Shaping a nanobody against Halomonas signal peptidase I

The nanobody covers a patch of helices, strands and loops on Halomonas signal peptidase I, where aliphatic and aromatic side chains lie among polar and acidic ones. All structures and binding effects here are computed, not measured.

Target sequence: MNRVTAFLKARKAFFVKAVLALAVMTSGGSYLIDRFTFGADTARNRCLADYRTFLVDHHEHDVARDDLVAFHAQGIEPIFENGTLIAKYVRGVPGDVVEITQDHDVVINGKVIESGLSYAYGVNLDPQDLIGRMVIPEGEFWVMGDTDHSFDSRYWGTITHEQISGKAHGLF

Starting binder sequence: QVQLQESGGGLVQAGGSLRLSCVASGRTVILYRMVWFRQAPGKERKFVAAITIVGTTYAESVKGRFTISRDNAKNTVHLQMNSLKPEDTAVYYCHSQLPLKPDDYWGKGTQVTVSS

Folding the sequences together gives this model.
Amino acid sequence: MNRVTAFLKARKAFFVKAVLALAVMTSGGSYLIDRFTFGADTARNRCLADYRTFLVDHHEHDVARDDLVAFHAQGIEPIFENGTLIAKYVRGVPGDVVEITQDHDVVINGKVIESGLSYAYGVNLDPQDLIGRMVIPEGEFWVMGDTDHSFDSRYWGTITHEQISGKAHGLF
Amino acid sequence: QVQLQESGGGLVQAGGSLRLSCVASGRTVILYRMVWFRQAPGKERKFVAAITIVGTTYAESVKGRFTISRDNAKNTVHLQMNSLKPEDTAVYYCHSQLPLKPDDYWGKGTQVTVSS
Repeated sequence: MNRVTAFLKARKAFFVKAVLALAVMTSGGSYLIDRFTFGADTARNRCLADYRTFLVDHHEHDVARDDLVAFHAQGIEPIFENGTLIAKYVRGVPGDVVEITQDHDVVINGKVIESGLSYAYGVNLDPQDLIGRMVIPEGEFWVMGDTDHSFDSRYWGTITHEQISGKAHGLF
Repeated sequence: QVQLQESGGGLVQAGGSLRLSCVASGRTVILYRMVWFRQAPGKERKFVAAITIVGTTYAESVKGRFTISRDNAKNTVHLQMNSLKPEDTAVYYCHSQLPLKPDDYWGKGTQVTVSS
């Protein structure tokens, strides 16, 4: 055994530990990148009152009332670019009765959740056409921001469970 | 009120293509669930394709051949029909579904005839 081989043998435990540490860091980093997405609401008028940033967990799909959920916009340019990550609260779940009243109140199971249809004129909709009620079908959710400026289910209806990319957690 | 007008139908040879358009007057259609239906002679009206803010769906008989899209600036929904077959012959209707109430907004239809 020459001196070079003896030196490498003497440091074997260090090299093994270094390789293992790198493997753990790489695997952990890859897992986190695949599971989580950071999102931000950069709009002038906020859709969520308390948060401009949020973390999406793509492994969480068990959706309950009042959860913040994320989904991707498709086919609604220029309002949202395709692929834009949108976060909204679930306010209606399957079996709930949702109603928009003549006073422009959003009522779910008899409780006023939000008031106002301020986006209607901005997107050339008659508020009278948005008034009505439905029972939310199985596998569908009524989603809303908690500001008057939120572009949400008031204007385009429910989303399906399959459209939800994951649950979101507000940061700041 | 929303008024829907279809266009782009006609006579085409099998294997050919057509592009149907549905123009909504007075309002933006991008917020409604927009649906194409078709009705062959002596048959009931059948679903073809739908578009919402979060995606598209297609009948199995047209998947891979038809593409629904919309042009929000022109308040128009399109149905690109490729690889047309004689069984695609029908009157094609545009339909708008409002979020919270029964939707009575239908176009008058446009005839598509595919010859063998």

Numbering is sequential along each chain, with no antibody scheme. Mutations are always in the binder, and each step starts from the parent, the best design so far.

Step 1 is V54L/L100I. In CDR2, V54 touches target F71 and Q163; in CDR3, L100 nestles against target I100, G132, R133, M134 and W142. The pair likely disfavors complex formation and is dropped. No reliable pose emerges to show which mutation matters.

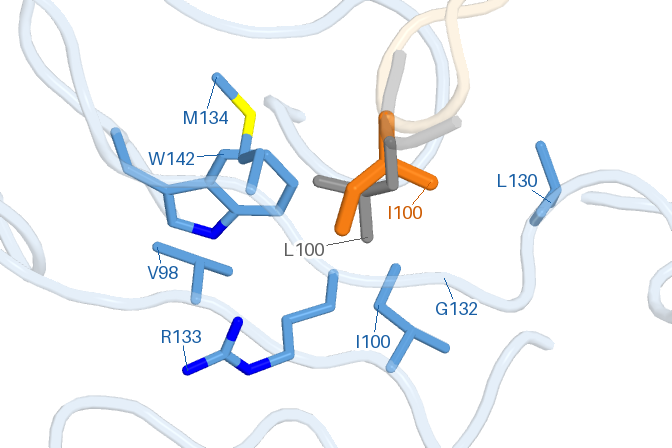
L100I, with the old side chain gray, the new one orange, and target residues including I100, M134 and W142 blue. Dashes in these pictures mark polar contacts in a single prediction; the discussion ignores those that don't recur across predictions.

Step 2, I53V, trims a CDR2 side chain resting on target I76 and W156. With it, the binder is predicted to bind as before, so the parent stays. Valine keeps both contacts, suggesting that the extra methyl group adds little.

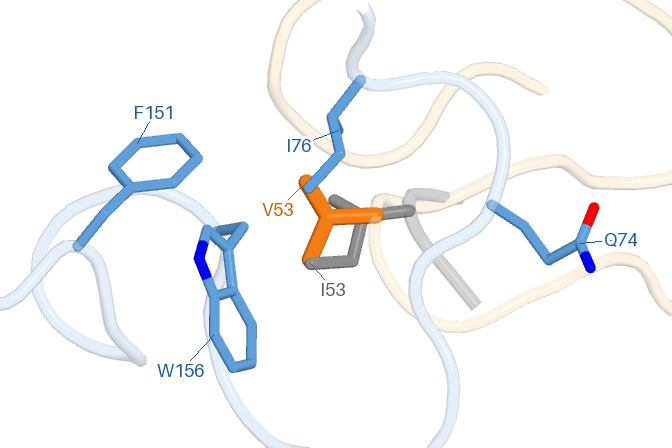
I53V beside target Q74, I76 and W156.

Step 3 is I30M/L31V/Y32H in CDR1. I30 grazes target I76 and I79, L31 meets target V123, L125 and F151, and Y32 leans on target L125. Engagement likely intensifies, and this becomes the parent. M30 settles against target I76, I79 and V123, V31 trades target V123 for Y155 and W156, and H32 has no lasting contact. Better hydrophobic packing may explain the gain, though no single mutation can be credited.

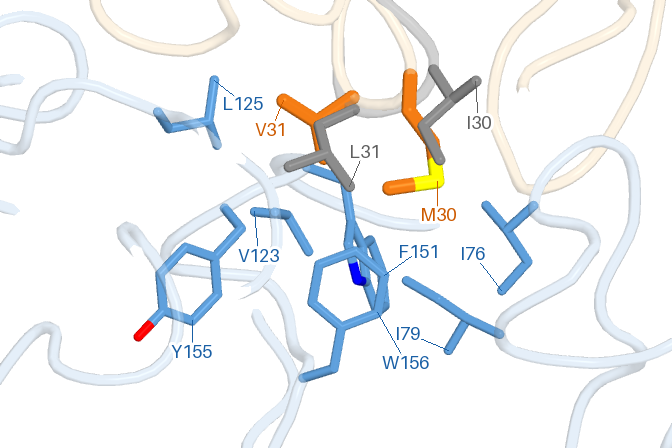
L31V and I30M among target I76, I79, F151, Y155 and W156.

Step 4, M30I/V54T, changes that methionine and the valine touching target F71, I159 and Q163. Variant and parent are expected to bind about equally, and the parent stays. I30 loses target V123 while T54 hydrogen-bonds to target Q163; the effects may cancel, or both be small.

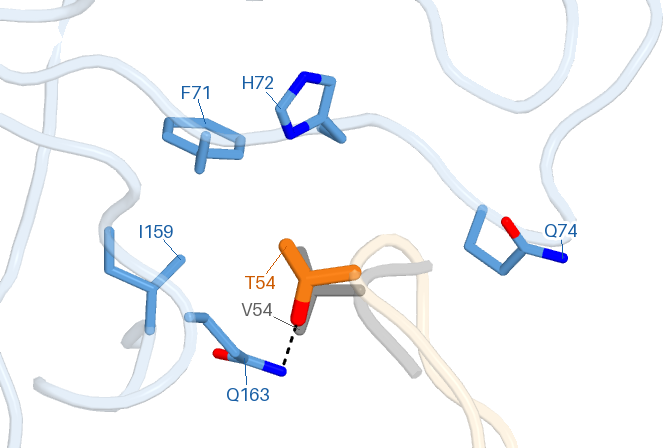
V54T near target F71, I159 and Q163.

Step 5, V54Q, replaces the same valine with a longer, polar residue. It likely favors complex formation and is carried forward. Q54 hydrogen-bonds to the side chain and backbone of target T158 and lies against target T160 and Q163, while its backbone bonds to target Q74. Its amide plausibly satisfies polar groups that valine cannot.

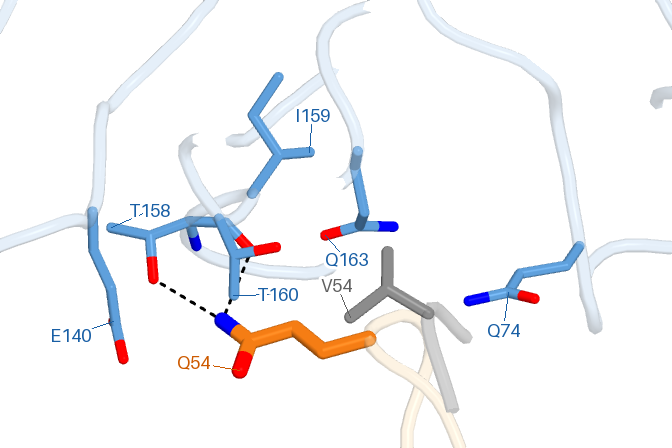
V54Q near target Q74, T158 and Q163, with the old binder laid onto the new pose.

Step 6, Q97K, adds positive charge at a CDR3 position with no stable target contact. The binder is predicted to hold more loosely, so Q97 stays. Lysine finds no partner either. Backbone hydrogen bonds to target N124 and Q74 vanish as other contacts form, so the cost may be indirect.

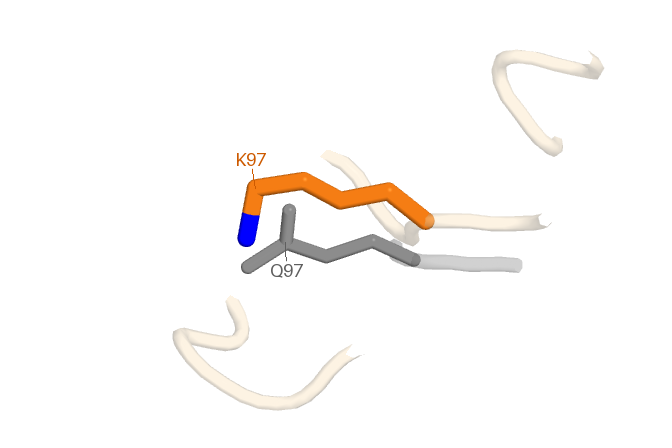
Q97K, with no target residue close enough to draw.

Step 7 is T28S/L100V. T28 in CDR1 touches target L125 and pairs backbones with target N124; L100 occupies the target pocket around M134 and W142. Engagement likely fades sharply, and the parent stays. S28 exchanges its L125 contact for a hydrogen bond to the backbone of target V123, and V100 no longer reaches target M134. Either loss of packing could be responsible.

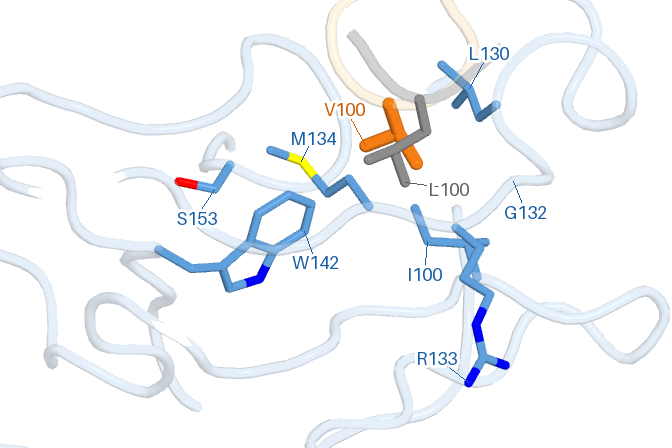
L100V beside target I100, M134 and W142.

Step 8 is I53N/L98V. I53 rests on target W156, and L98 in CDR3 on target D129. Against the parent, the variant is predicted to bind far more weakly and is discarded. Its pose is uncertain. A polar amide may suit the tryptophan surface poorly, but L98V could also contribute.

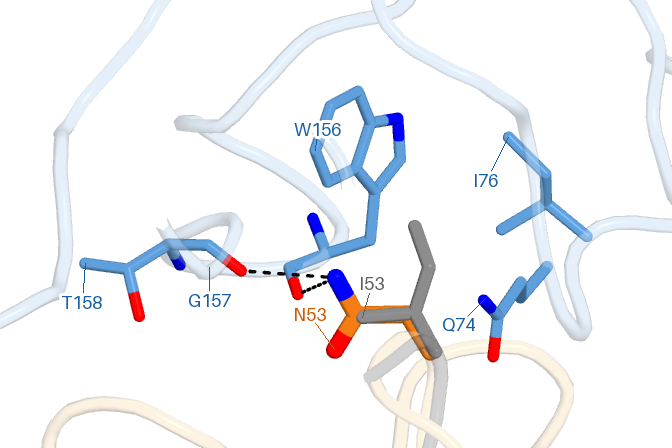
I53N near target Q74, I76 and W156.

Step 9, T28Q/Q54R, alters the threonine on target L125 and the glutamine bonded to target T158. It likely disfavors complex formation strongly and is dropped. Q28 lies against target N124 instead, while R54 keeps the T158 bonds and adds a salt bridge to target E140. These contacts do not explain so large a loss.

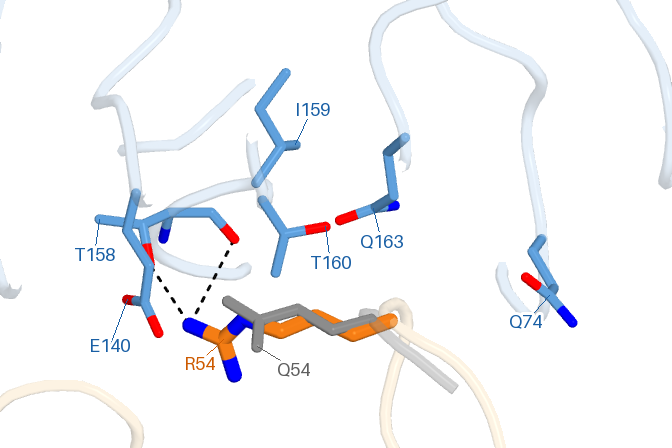
Q54R beside target E140, T158 and Q163.

Step 10, Q54G, removes the side chain that meets target T158, T160 and Q163. The binder is now expected to bind much more loosely, so Q54 stays. Glycine only brushes the surface, and binder M30 loses target I76 and I79. Missing hydrogen bonds and a more flexible loop are plausible causes.

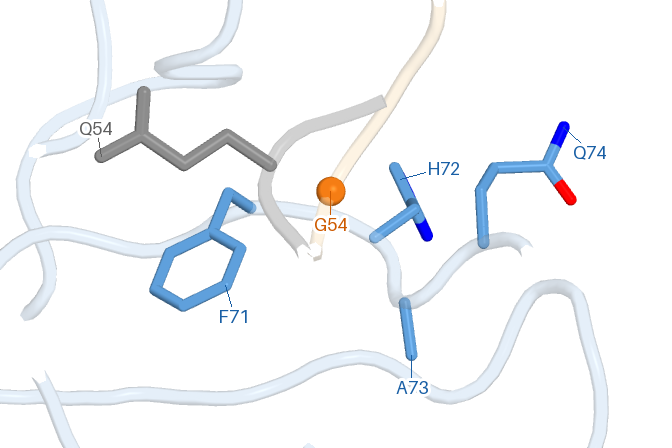
Q54G near target F71, H72, A73 and Q74, with the old binder laid onto the new pose.

Step 11 is R27K/I53V. R27 in CDR1 contacts target N124 and D126, and I53 sits on target W156. Engagement likely remains steady, and the parent is kept. K27 forms salt bridges with target D126 and D129, and V53 retains W156. Exposed salt bridges may add little because water competes for the charges.

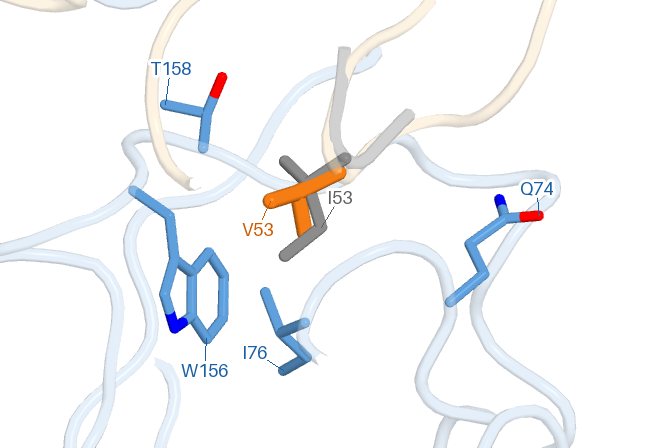
I53V beside target I76, W156 and T158.

Step 12 is V31Q/G55L/L100N. V31 touches target L125, F151, Y155 and W156, G55 in CDR2 skims target Q74, and L100 fills its pocket. The variant is predicted to bind far more weakly than the parent and is set aside. No dependable pose results. Burying amides in greasy sites is probably costly, though G55L may share the blame.

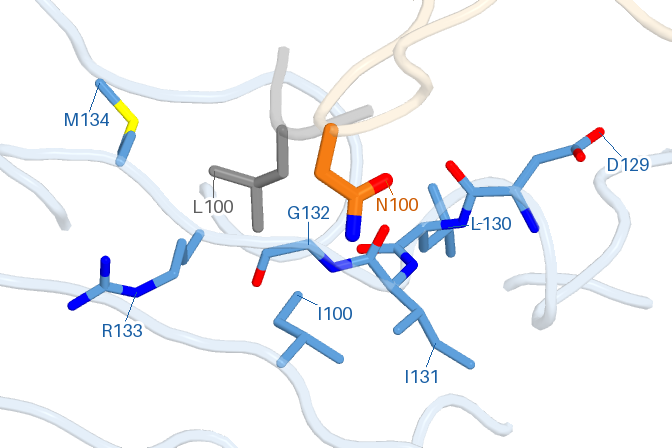
L100N near target I100, G132 and M134, with the variant laid onto the earlier design's pose.

Step 13 is G26T/I53Y. G26 in CDR1 just reaches target N124, while I53 lies on target W156. The pair likely disfavors complex formation heavily and is dropped. T26 hydrogen-bonds to target D129 and Y53 still meets W156, but the pose shifts and binder T28 leaves target N124 and L125. Tyrosine may be too bulky here.

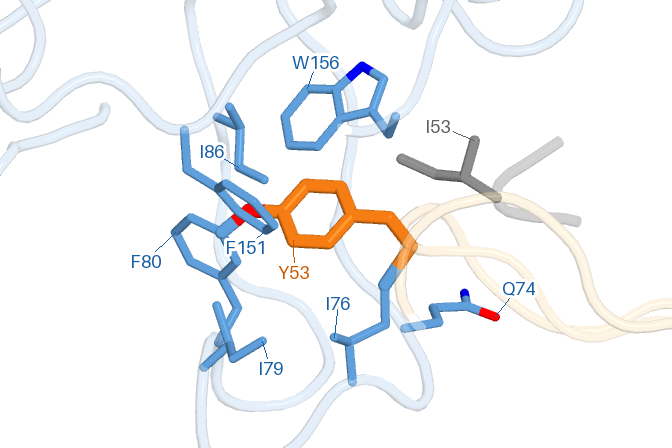
I53Y among target I76, F151 and W156.

Step 14 is M30I/Q54G. M30 covers target I76, I79 and F151, and Q54 bonds to target T158. The binder is predicted to grip more loosely, and the parent stays. I30 keeps only target I79, and G54 makes scant contact. This fits step 10, though the contacts do not explain the milder loss.

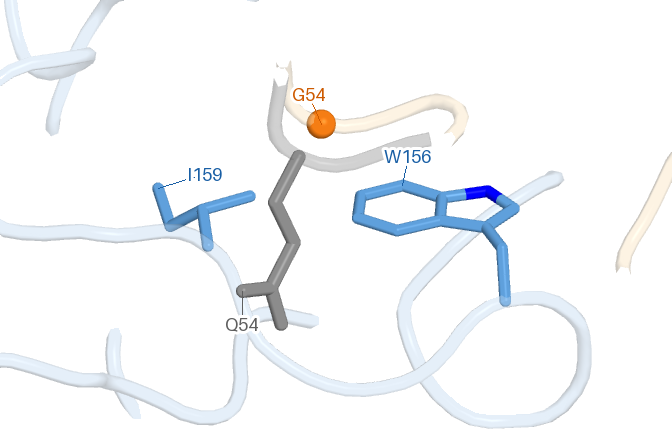
Q54G near target W156 and I159, with the old binder laid onto the new pose.

Step 15, H32D/T52D, puts acids at CDR1 and CDR2 positions that lack persistent target contacts. Engagement likely intensifies, and this becomes the parent. Neither aspartate finds a steady partner, although binder I53 regains target I76. The contacts leave the gain largely unexplained; loop shape or longer-range electrostatics may contribute.

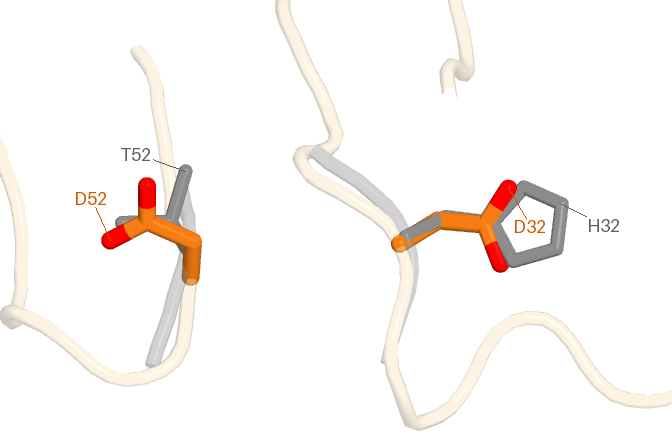
T52D and H32D, with no target residue close enough to draw.

Step 16 is D52I/I53V/Q54G. D52 has no regular partner, I53 touches target I76 and W156, and Q54 now bonds to target E140 as well as T158. The variant is expected to bind more weakly than the parent and is dropped. I52 reaches target Q163 and V53 keeps its packing, but G54 offers only backbone bonds. Losing glutamine probably contributes, as in step 10.

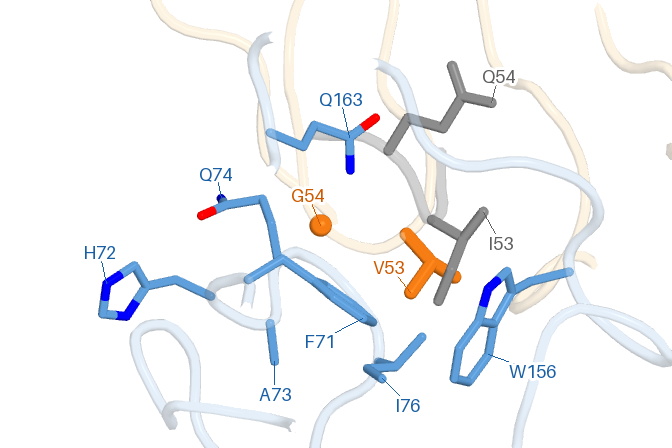
Q54G and I53V near target Q74, W156 and Q163, with the old binder laid onto the new pose.

Step 17, V31W, enlarges the residue against target L125, F151, Y155 and W156. It likely disfavors complex formation strongly, so V31 stays. Tryptophan leaves Y155 and W156 and spreads onto target I76, E77, I79 and V123, while binder M30 loses its packing. The large ring appears to crowd out its neighbor.

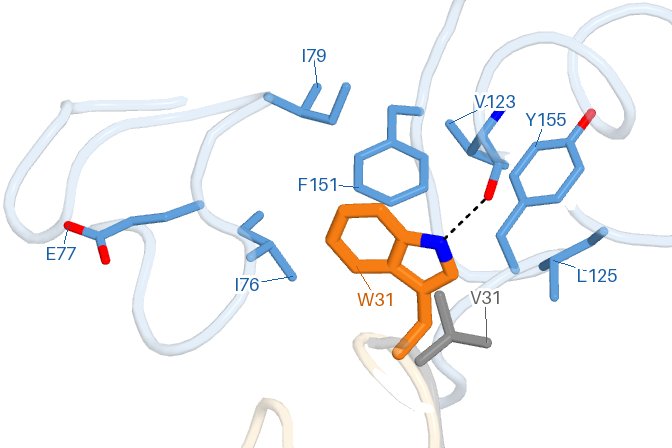
V31W among target I76, I79, V123 and F151.

Step 18 is V31I/L98R/P99E. V31 sits on the same aromatic patch, L98 on target D129, and P99 in CDR3 on target W156 and G157. The binder is predicted to bind much more loosely, and the parent stays. No trustworthy pose is available. Replacing a rigid, nonpolar proline with an acid might disturb CDR3, but the mutations cannot be separated.

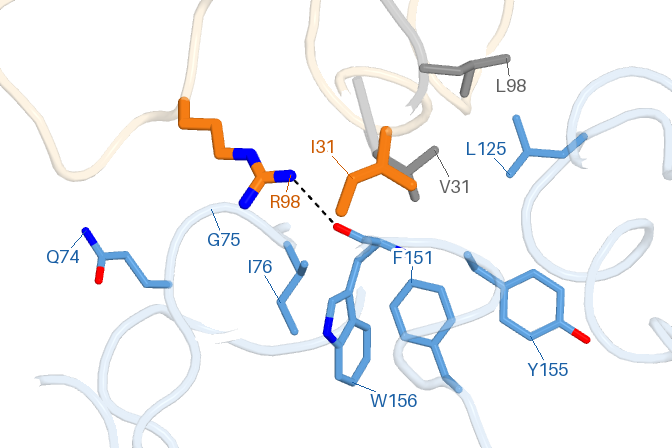
V31I and L98R with target L125, F151, Y155 and W156.

The best design comes from step 15. It carries I30M/L31V/Y32D/T52D/V54Q and is predicted to bind far better than the start.

Final binder sequence: QVQLQESGGGLVQAGGSLRLSCVASGRTVMVDRMVWFRQAPGKERKFVAAIDIQGTTYAESVKGRFTISRDNAKNTVHLQMNSLKPEDTAVYYCHSQLPLKPDDYWGKGTQVTVSS

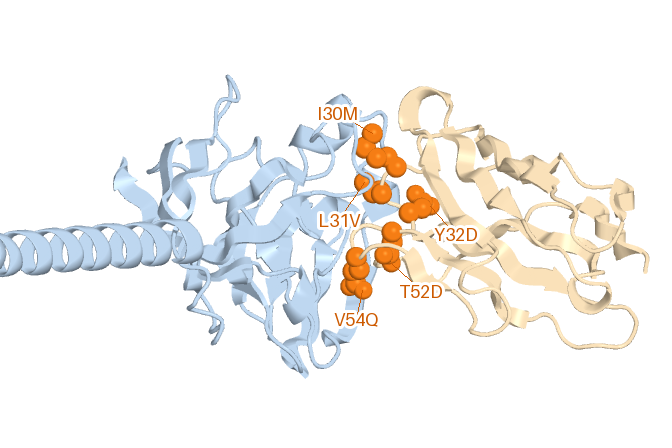
The final complex, target pale blue and binder pale orange, with side chains that differ from the start as orange spheres.

The predictions favor modestly sized hydrophobic side chains over target I76, I79, L125, F151, Y155 and W156: methionine at binder position 30, valine at 31, and isoleucine or valine at 53. At binder position 54 they favor glutamine, hydrogen-bonding to target T158 and E140, the clearest single-residue preference. Aspartates at binder positions 32 and 52 are favored as a pair, for unclear reasons. Binder T28, L98, P99 and the pocket-filling L100 are best retained, although each was changed only alongside other mutations.

The predictions argue against tryptophan at binder position 31, glycine at 54 and lysine at 97. Less directly, they discourage polar residues at 31, 53 and 100, a bulky ring at 53, arginine at 54 and beta-branched side chains at 100.